# A nanobody against the DRBM domain of rice Dicer homolog 2b

The target is the double-stranded RNA-binding (DRBM) domain of endoribonuclease Dicer homolog 2b from Oryza sativa subsp. japonica.

Target sequence: DPVKGLQEFCDRRSFKITYEKNHVDGVSSVIARVKAGETTYSATKSGPCKLAKKLASKAVLKDLIA

Its site combines helical residues (F9, R12, R13 and L61 through I65) with strand residues A36 and Y41 and loop residues F15, G37 and A66.

Starting nanobody: QVQLVESGGGLVQAGASLRLSCAASGSISSDSIYEMGWYRQAPGKQRELVAAIFRVGGLINYADSVKGRFTISRDRAKNMVYLQMNSLKPEDTAVYYCNFGIVDYDRPEDSWGQGTQVTVSS

Co-folded model of the target and the binder:
Amino acid sequence: DPVKGLQEFCDRRSFKITYEKNHVDGVSSVIARVKAGETTYSATKSGPCKLAKKLASKAVLKDLIA
Amino acid sequence: QVQLVESGGGLVQAGASLRLSCAASGSISSDSIYEMGWYRQAPGKQRELVAAIFRVGGLINYADSVKGRFTISRDRAKNMVYLQMNSLKPEDTAVYYCNFGIVDYDRPEDSWGQGTQVTVSS
Repeated sequence: DPVKGLQEFCDRRSFKITYEKNHVDGVSSVIARVKAGETTYSATKSGPCKLAKKLASKAVLKDLIA
Repeated sequence: QVQLVESGGGLVQAGASLRLSCAASGSISSDSIYEMGWYRQAPGKQRELVAAIFRVGGLINYADSVKGRFTISRDRAKNMVYLQMNSLKPEDTAVYYCNFGIVDYDRPEDSWGQGTQVTVSS
């Protein structure tokens, strides 16, 4: 589960994670943000909110471990 | 598999310095290591992050209790990580573990060293 995976990754390192849900012009999206020190990693994915949250979480984790 | 070899622990007086070293060996590409760091575990406590350095962006993450006293550094080409520990306090007494974060099939995986004892007497 990408959401759980990102949460556990962040908890161990004391990184803050937030999610923002948007619905604009009939399009749903989720922004996942992780603050790691002074750097913020973010990704935005469109689609049904639960799926978009999973995809955004996976994308942020990929950037963190890149 | 990745093998991590730690060195540099010991018994010292409060106020002293120690430098820990950790090397990775085996079949591991430096490109697959996304994070190098140190954790510690004191008797009766859970293992906690001390310091880590990320490969991308070079982010350095320190526990509040060690900021200004400990410095993490690395030699990326040699897959080595170091921890310079200055102004040591009895509260720093713990087993210190080297940790590499490794990407395996797009997933984060951990490799751990055996641990090295650091004891700080007053």

Numbering is sequential along each chain rather than by an antibody scheme. Every structure, gain, loss and tie here is a computational estimate, not a measurement. Each mutant carries edits to the binder and is compared with the template, the best design so far.

## CDR1 and CDR2

Y34V/E35F changes two CDR1 residues: Y34 rests on target F9 and I65, and E35 forms a salt bridge with target R13. The pair seems strongly unfavorable to predicted binding. No reliable pose emerges, and either the lost ring or the lost charge could be responsible.

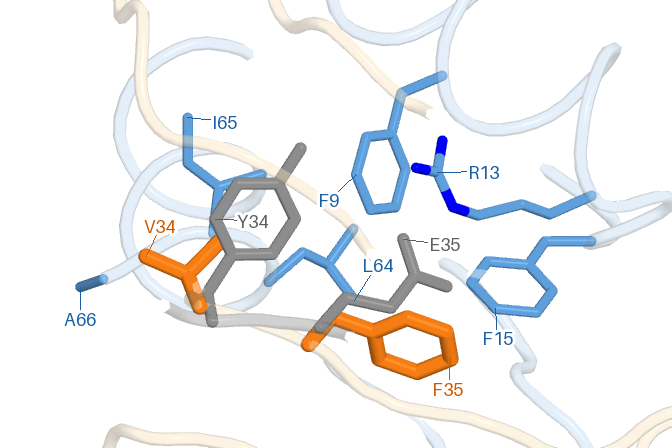
Y34V/E35F near target F9, R13 and I65, with old side chains gray, new ones orange and target residues blue. Only one of the repeated predictions is pictured each time, with dashes for its possible hydrogen bonds; the text follows the consensus of the predictions, so the two can differ.

Y34F removes only the hydroxyl from the ring lying on target F9 and I65. For this variant, predicted affinity holds steady. Both contacts survive, suggesting that the ring does the work. The template stays unchanged.

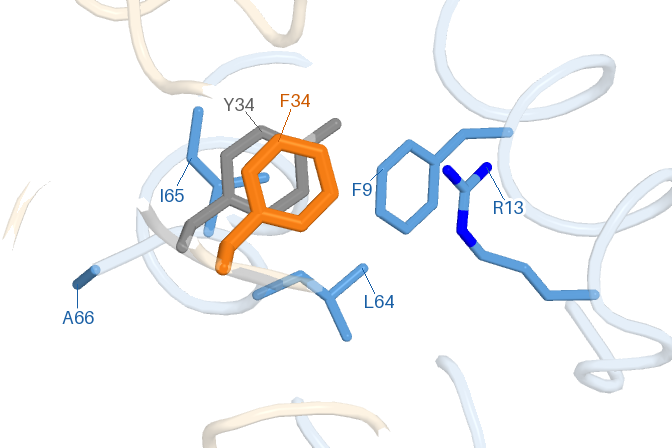
Y34F near target F9, R13 and I65.

V56K/Y105D replaces a CDR2 valine touching target A66 and a CDR3 tyrosine with no lasting contact. The expected effect on affinity is beneficial, and this becomes the template. K56 lies against target Y41 and pairs with target D63, while D105 makes no lasting contact. The lysine's reach and charge are the likelier explanation, though the edits are not separated.

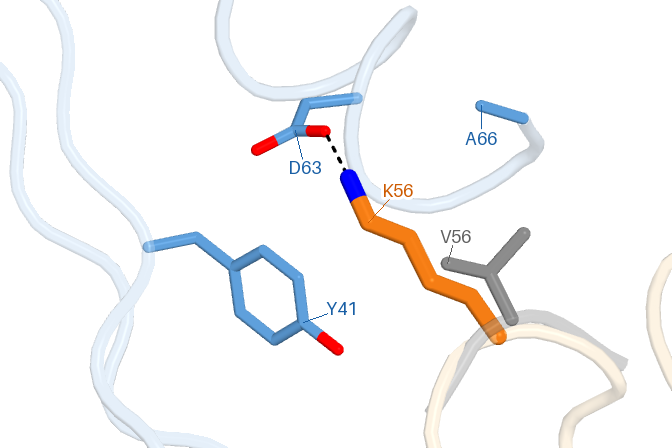
V56K near target Y41, D63 and A66.

R55S/L59Q alters CDR2, where R55 hydrogen-bonds to the backbone of target A66 and L59 sits on target A36. The model shows a regression from the template. S55 loses touch, and Q59 only grazes target A36, G37 and E38. Shortening the donor and making the leucine polar may both cost something.

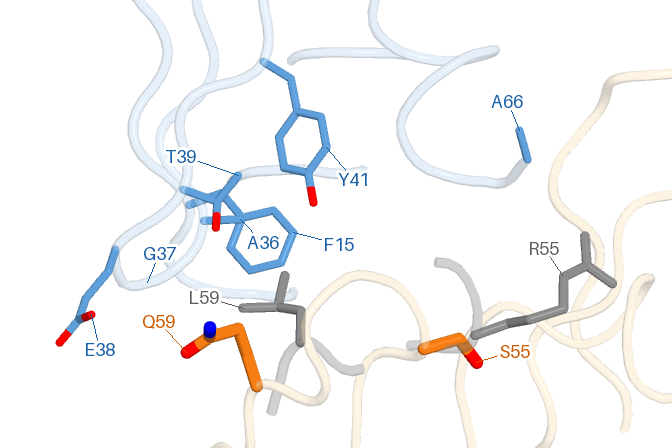
R55S/L59Q near target F15, A36, G37 and A66.

## The target's arginine pair and its surroundings

N99L replaces a CDR3 asparagine that hydrogen-bonds to target R12. In predicted binding, it leaves the binder inferior to the template. Leucine just brushes target R13, and binder Y39 also loses its hydrogen bond to R12. That arginine probably needs a polar partner here.

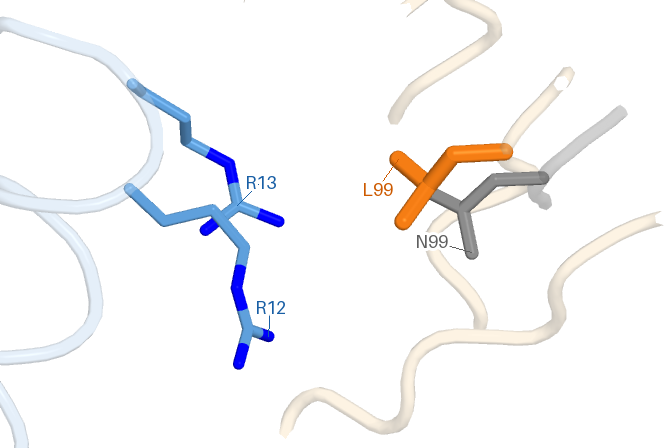
N99L near target R12 and R13.

D106E/D110Q edits two CDR3 aspartates: D106 skims target K62 and I65, and D110 makes a salt bridge with target R12. The computed verdict is detrimental. E106 skims only I65, while Q110 touches and hydrogen-bonds to R12. A neutral amide may be a poor substitute for the charge pair, though D106E could contribute.

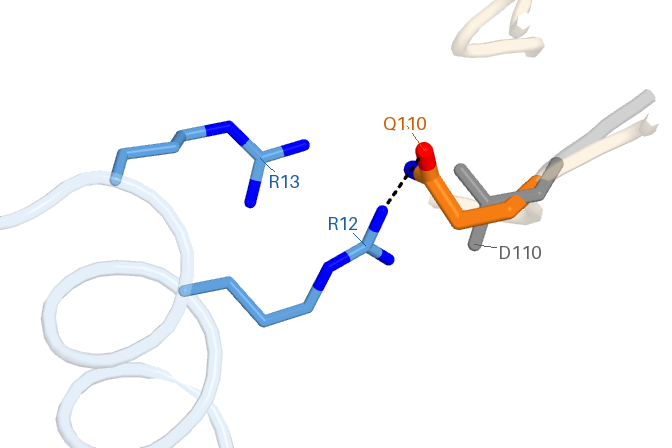
D110Q near target R12 and R13.

L59G strips away the CDR2 side chain resting on target A36. Placed in the template, it appears very unfavorable to modelled binding. Glycine holds no contact, so the likely cost is lost hydrophobic packing, perhaps with a floppier loop.

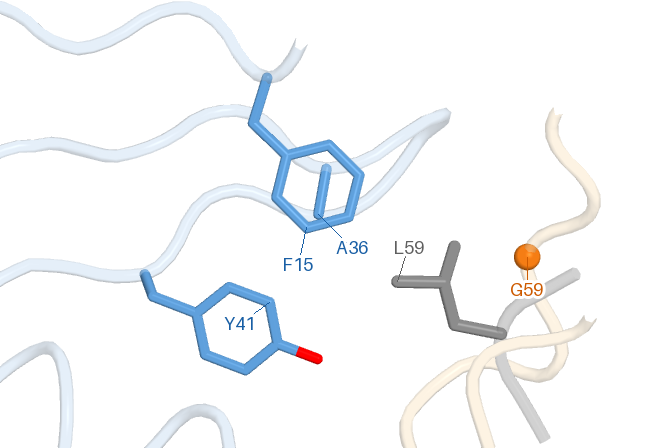
L59G near target F15, A36 and Y41.

E35D/K56Y changes the salt-bridge partners of target R13 and D63, with K56 also lying on target Y41. Predicted affinity declines sharply. The complex has no dependable pose to inspect. Aspartate may fall short of R13 and tyrosine cannot supply lysine's charge, but the blame cannot be divided.

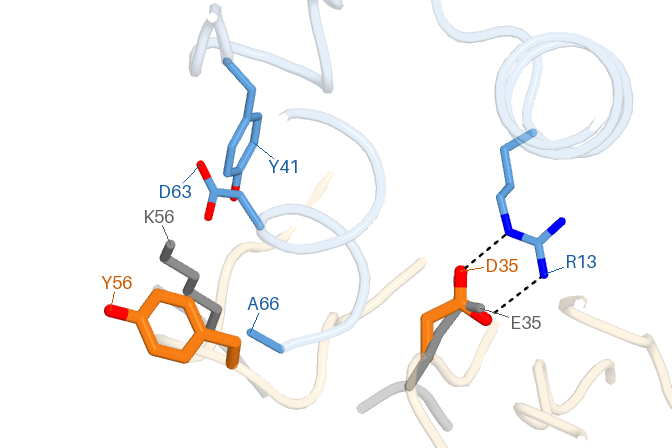
E35D/K56Y near target R13, Y41 and D63.

Y34F/N99R edits the ring on target F9 and I65 along with the asparagine bonded to target R12. The expected effect on affinity is severely detrimental. F34 keeps its contacts, but R99 puts a positive charge beside target R13, and binder Y39 lets go of R12. Since Y34F was neutral earlier, repulsion from R99 is the likely cause.

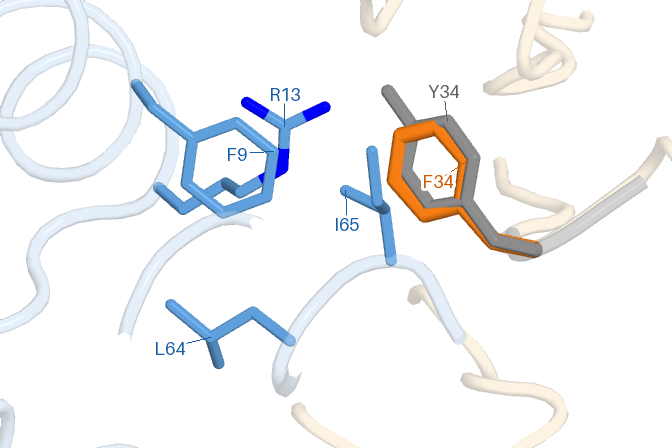
Y34F near target F9, R13 and I65.

D110Y swaps the acid paired with target R12 for an aromatic ring. Against the target, it is a predicted step back from the template. Tyrosine lies against target R12 and R13 and hydrogen-bonds to R13, while binder K56 leaves target Y41. As with glutamine, neutral contacts apparently fail to replace the salt bridge.

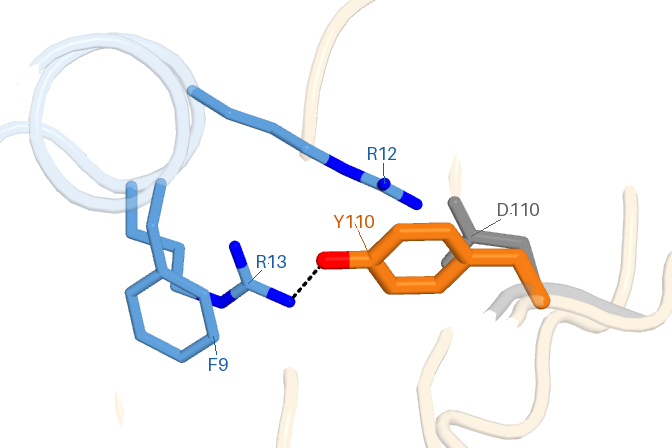
D110Y near target F9, R12 and R13.

E35Q takes the charge off the partner of target R13 while keeping its shape. By prediction, it makes the binder far inferior to the template. Q35 still hydrogen-bonds to R13, but binder D110 gains a salt bridge there, and binder Y39 and N99 lose their bonds to target R12. The charge at 35 seems to organize the network around both arginines.

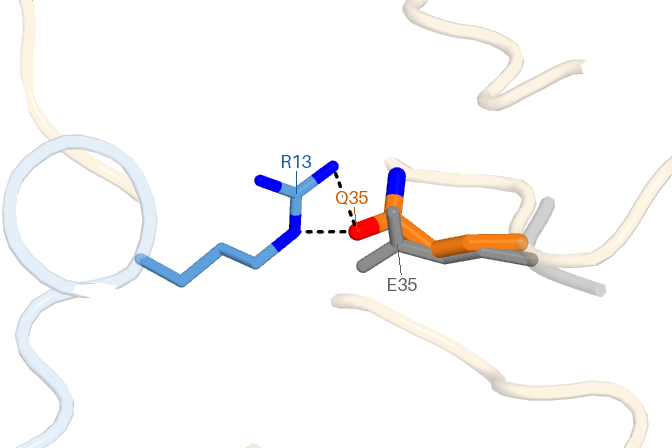
E35Q near target R13.

## The rim and the hydrophobic patches

N61G removes a CDR2 side chain at a position that hydrogen-bonds to the backbone of target R13. The modelled verdict is strongly detrimental. G61 makes no lasting contact, and binder L59 slips off target A36. The asparagine may help position this stretch of the binder.

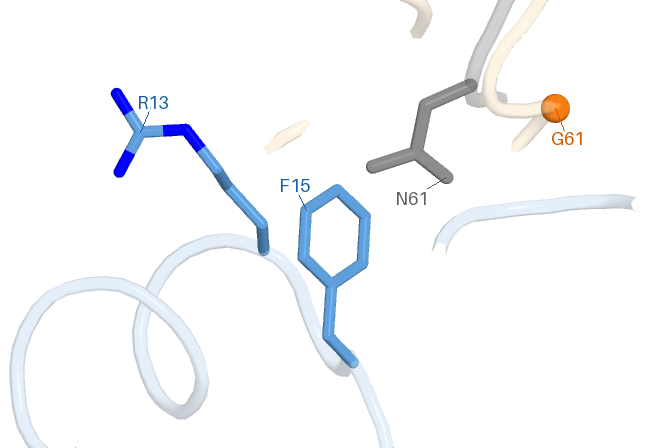
N61G near target R13 and F15.

L59S/N61L changes both the leucine on target A36 and the asparagine bonded to the target R13 backbone. The combination looks unfavorable to predicted binding. S59 loses contact, and the binder's new L61 settles on target F15. That packing presumably cannot make up for what the two original residues provide.

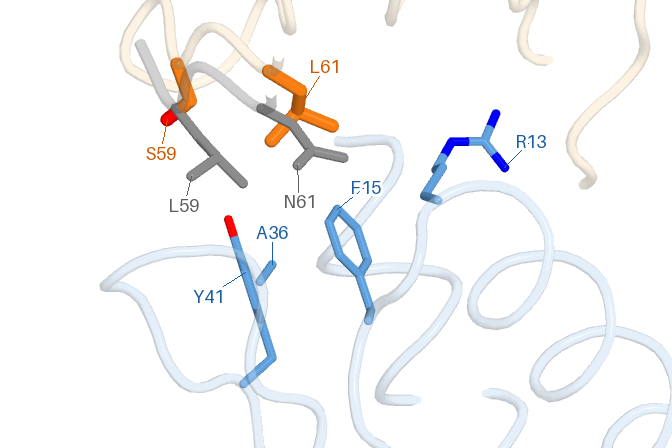
L59S/N61L near target R13, F15 and A36.

Y34F, on the ring touching target F9 and I65, is now tried alone in the V56K/Y105D template. Predicted affinity improves, and the edit is carried forward. F34 keeps the same partners, while binder F54, K56 and L59 pick up target L64, A66 and G37, respectively, and some packing on the arginines is lost. A subtle reseating may explain why an earlier neutral edit helps here, though the ring's own contacts do not.

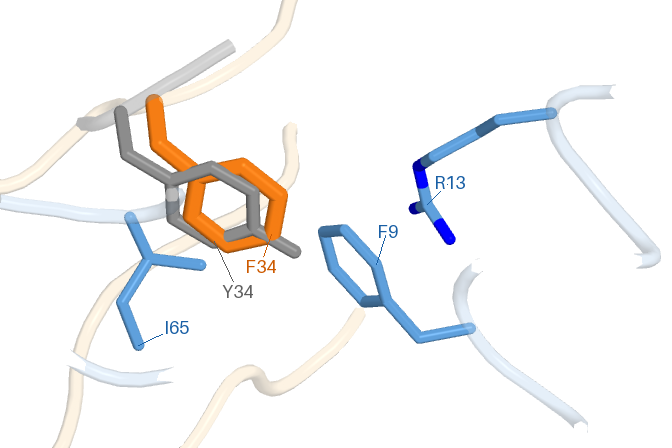
Y34F near target F9, R13 and I65.

S29T adds a methyl group to a CDR1 residue with no lasting target contact. No effect on affinity is expected. Threonine also stays clear of the target, which probably explains the tie, and the template keeps serine.

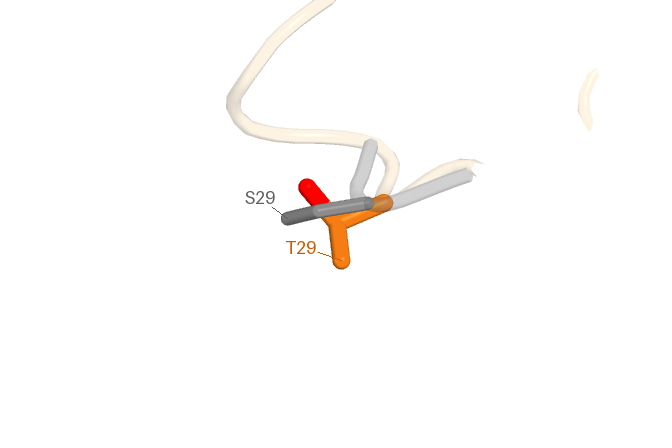
S29T, with no target residue near enough to draw.

K56H/R107I replaces a CDR3 arginine that grazes target I65, plus the lysine that touches target Y41, L64 and A66 and binds D63 through both charge and backbone. The prediction is a regression from the template. I107 still grazes I65, but H56 loses all of those contacts. The shorter, mostly neutral histidine is the likelier problem, although it is not tested alone.

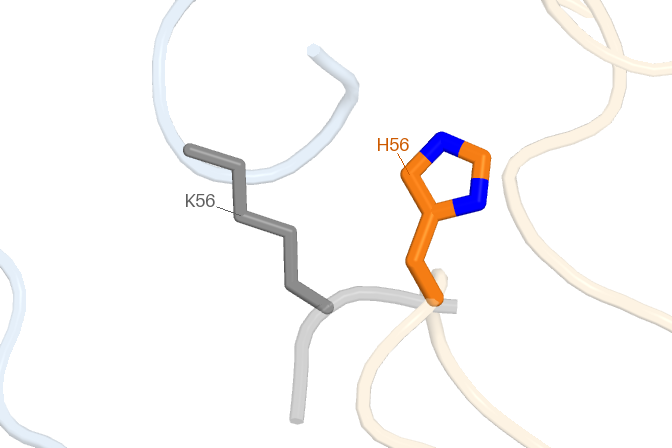
K56H, with the old binder overlaid on the new pose and no target residue near enough to draw.

L59G/V103P edits the leucine now covering target F15, A36 and G37 and a CDR3 valine on target I65. In modelled binding, the mutant is inferior to the template. P103 keeps the I65 contact, whereas G59 again touches nothing consistently. This fits the earlier loss from L59G, though the contacts do not explain why the drop is milder.

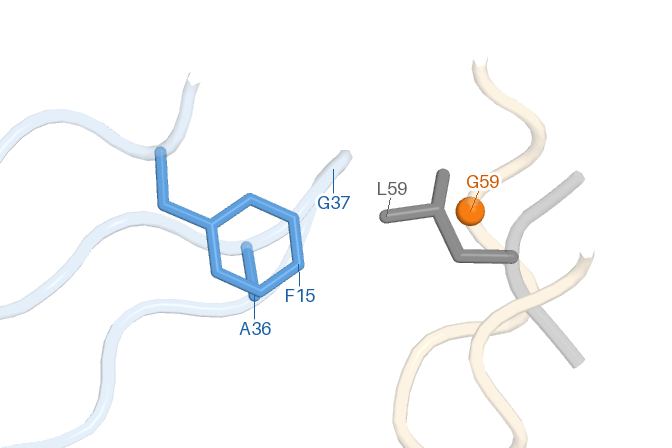
L59G near target F15, A36 and G37.

F34G deletes the ring on target F9 and I65. The computed verdict is heavily detrimental. No trustworthy pose is found, as with the mutant carrying valine here, which suggests that the aromatic ring anchors the interface.

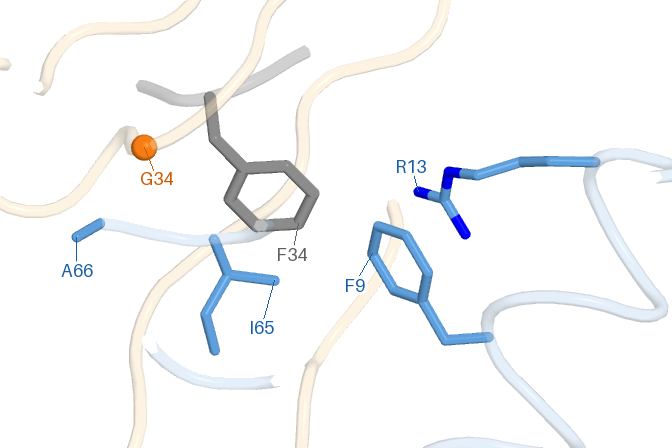
F34G near target F9, R13 and I65.

N61W puts a bulky ring in place of an asparagine that, in this template, only brushes target R13. It appears highly unfavorable to predicted binding. W61 lies on target F15, and binder D106 loses its packing on target K62. The faint original contact hardly explains so large a drop, but with glycine and leucine also in losing mutants, asparagine's size and polarity may matter.

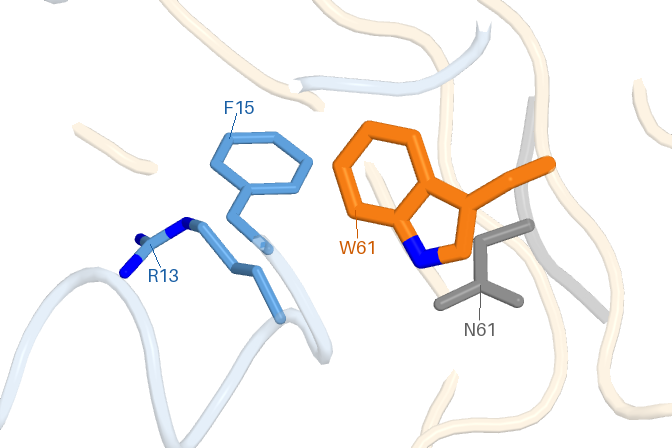
N61W near target R13 and F15.

## The whole interface

The best design carries Y34F/V56K/Y105D. It is predicted to bind far better than the start, with moderate confidence in the modelled interface.

Final nanobody: QVQLVESGGGLVQAGASLRLSCAASGSISSDSIFEMGWYRQAPGKQRELVAAIFRKGGLINYADSVKGRFTISRDRAKNMVYLQMNSLKPEDTAVYYCNFGIVDDDRPEDSWGQGTQVTVSS

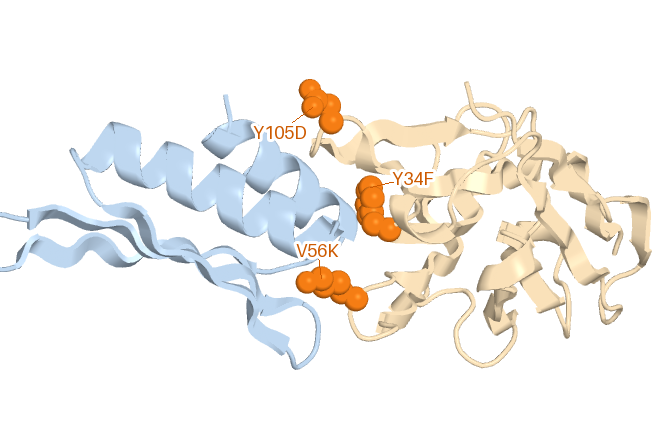
The final complex, with the target pale blue, the binder pale orange and side chains that differ from the start as orange spheres.

## What this target wants from a binder

The predictions favor acidic and polar partners for target R12 and R13: glutamate at binder position 35, aspartate at 110 and asparagine at 99, supported by framework Y39. Neutralizing either acid fares poorly even when hydrogen bonds remain, as does leucine or arginine at 99.

For the hydrophobic surface, they favor an aromatic ring at binder position 34, preferably phenylalanine in the final background, over target F9 and I65, and leucine at 59 over target F15, A36 and G37. Avoid shrinking either or making 59 polar. Binder F54, V103 and P108 add nonpolar contacts, though none is tested alone.

At the rim, the models prefer lysine at binder position 56, reaching target D63 and Y41, and arginine at 55, bonding to the target backbone, although the evidence for both comes from paired edits. They also favor keeping asparagine at binder position 61, where no mutant that trades it for packing on target F15 comes out ahead.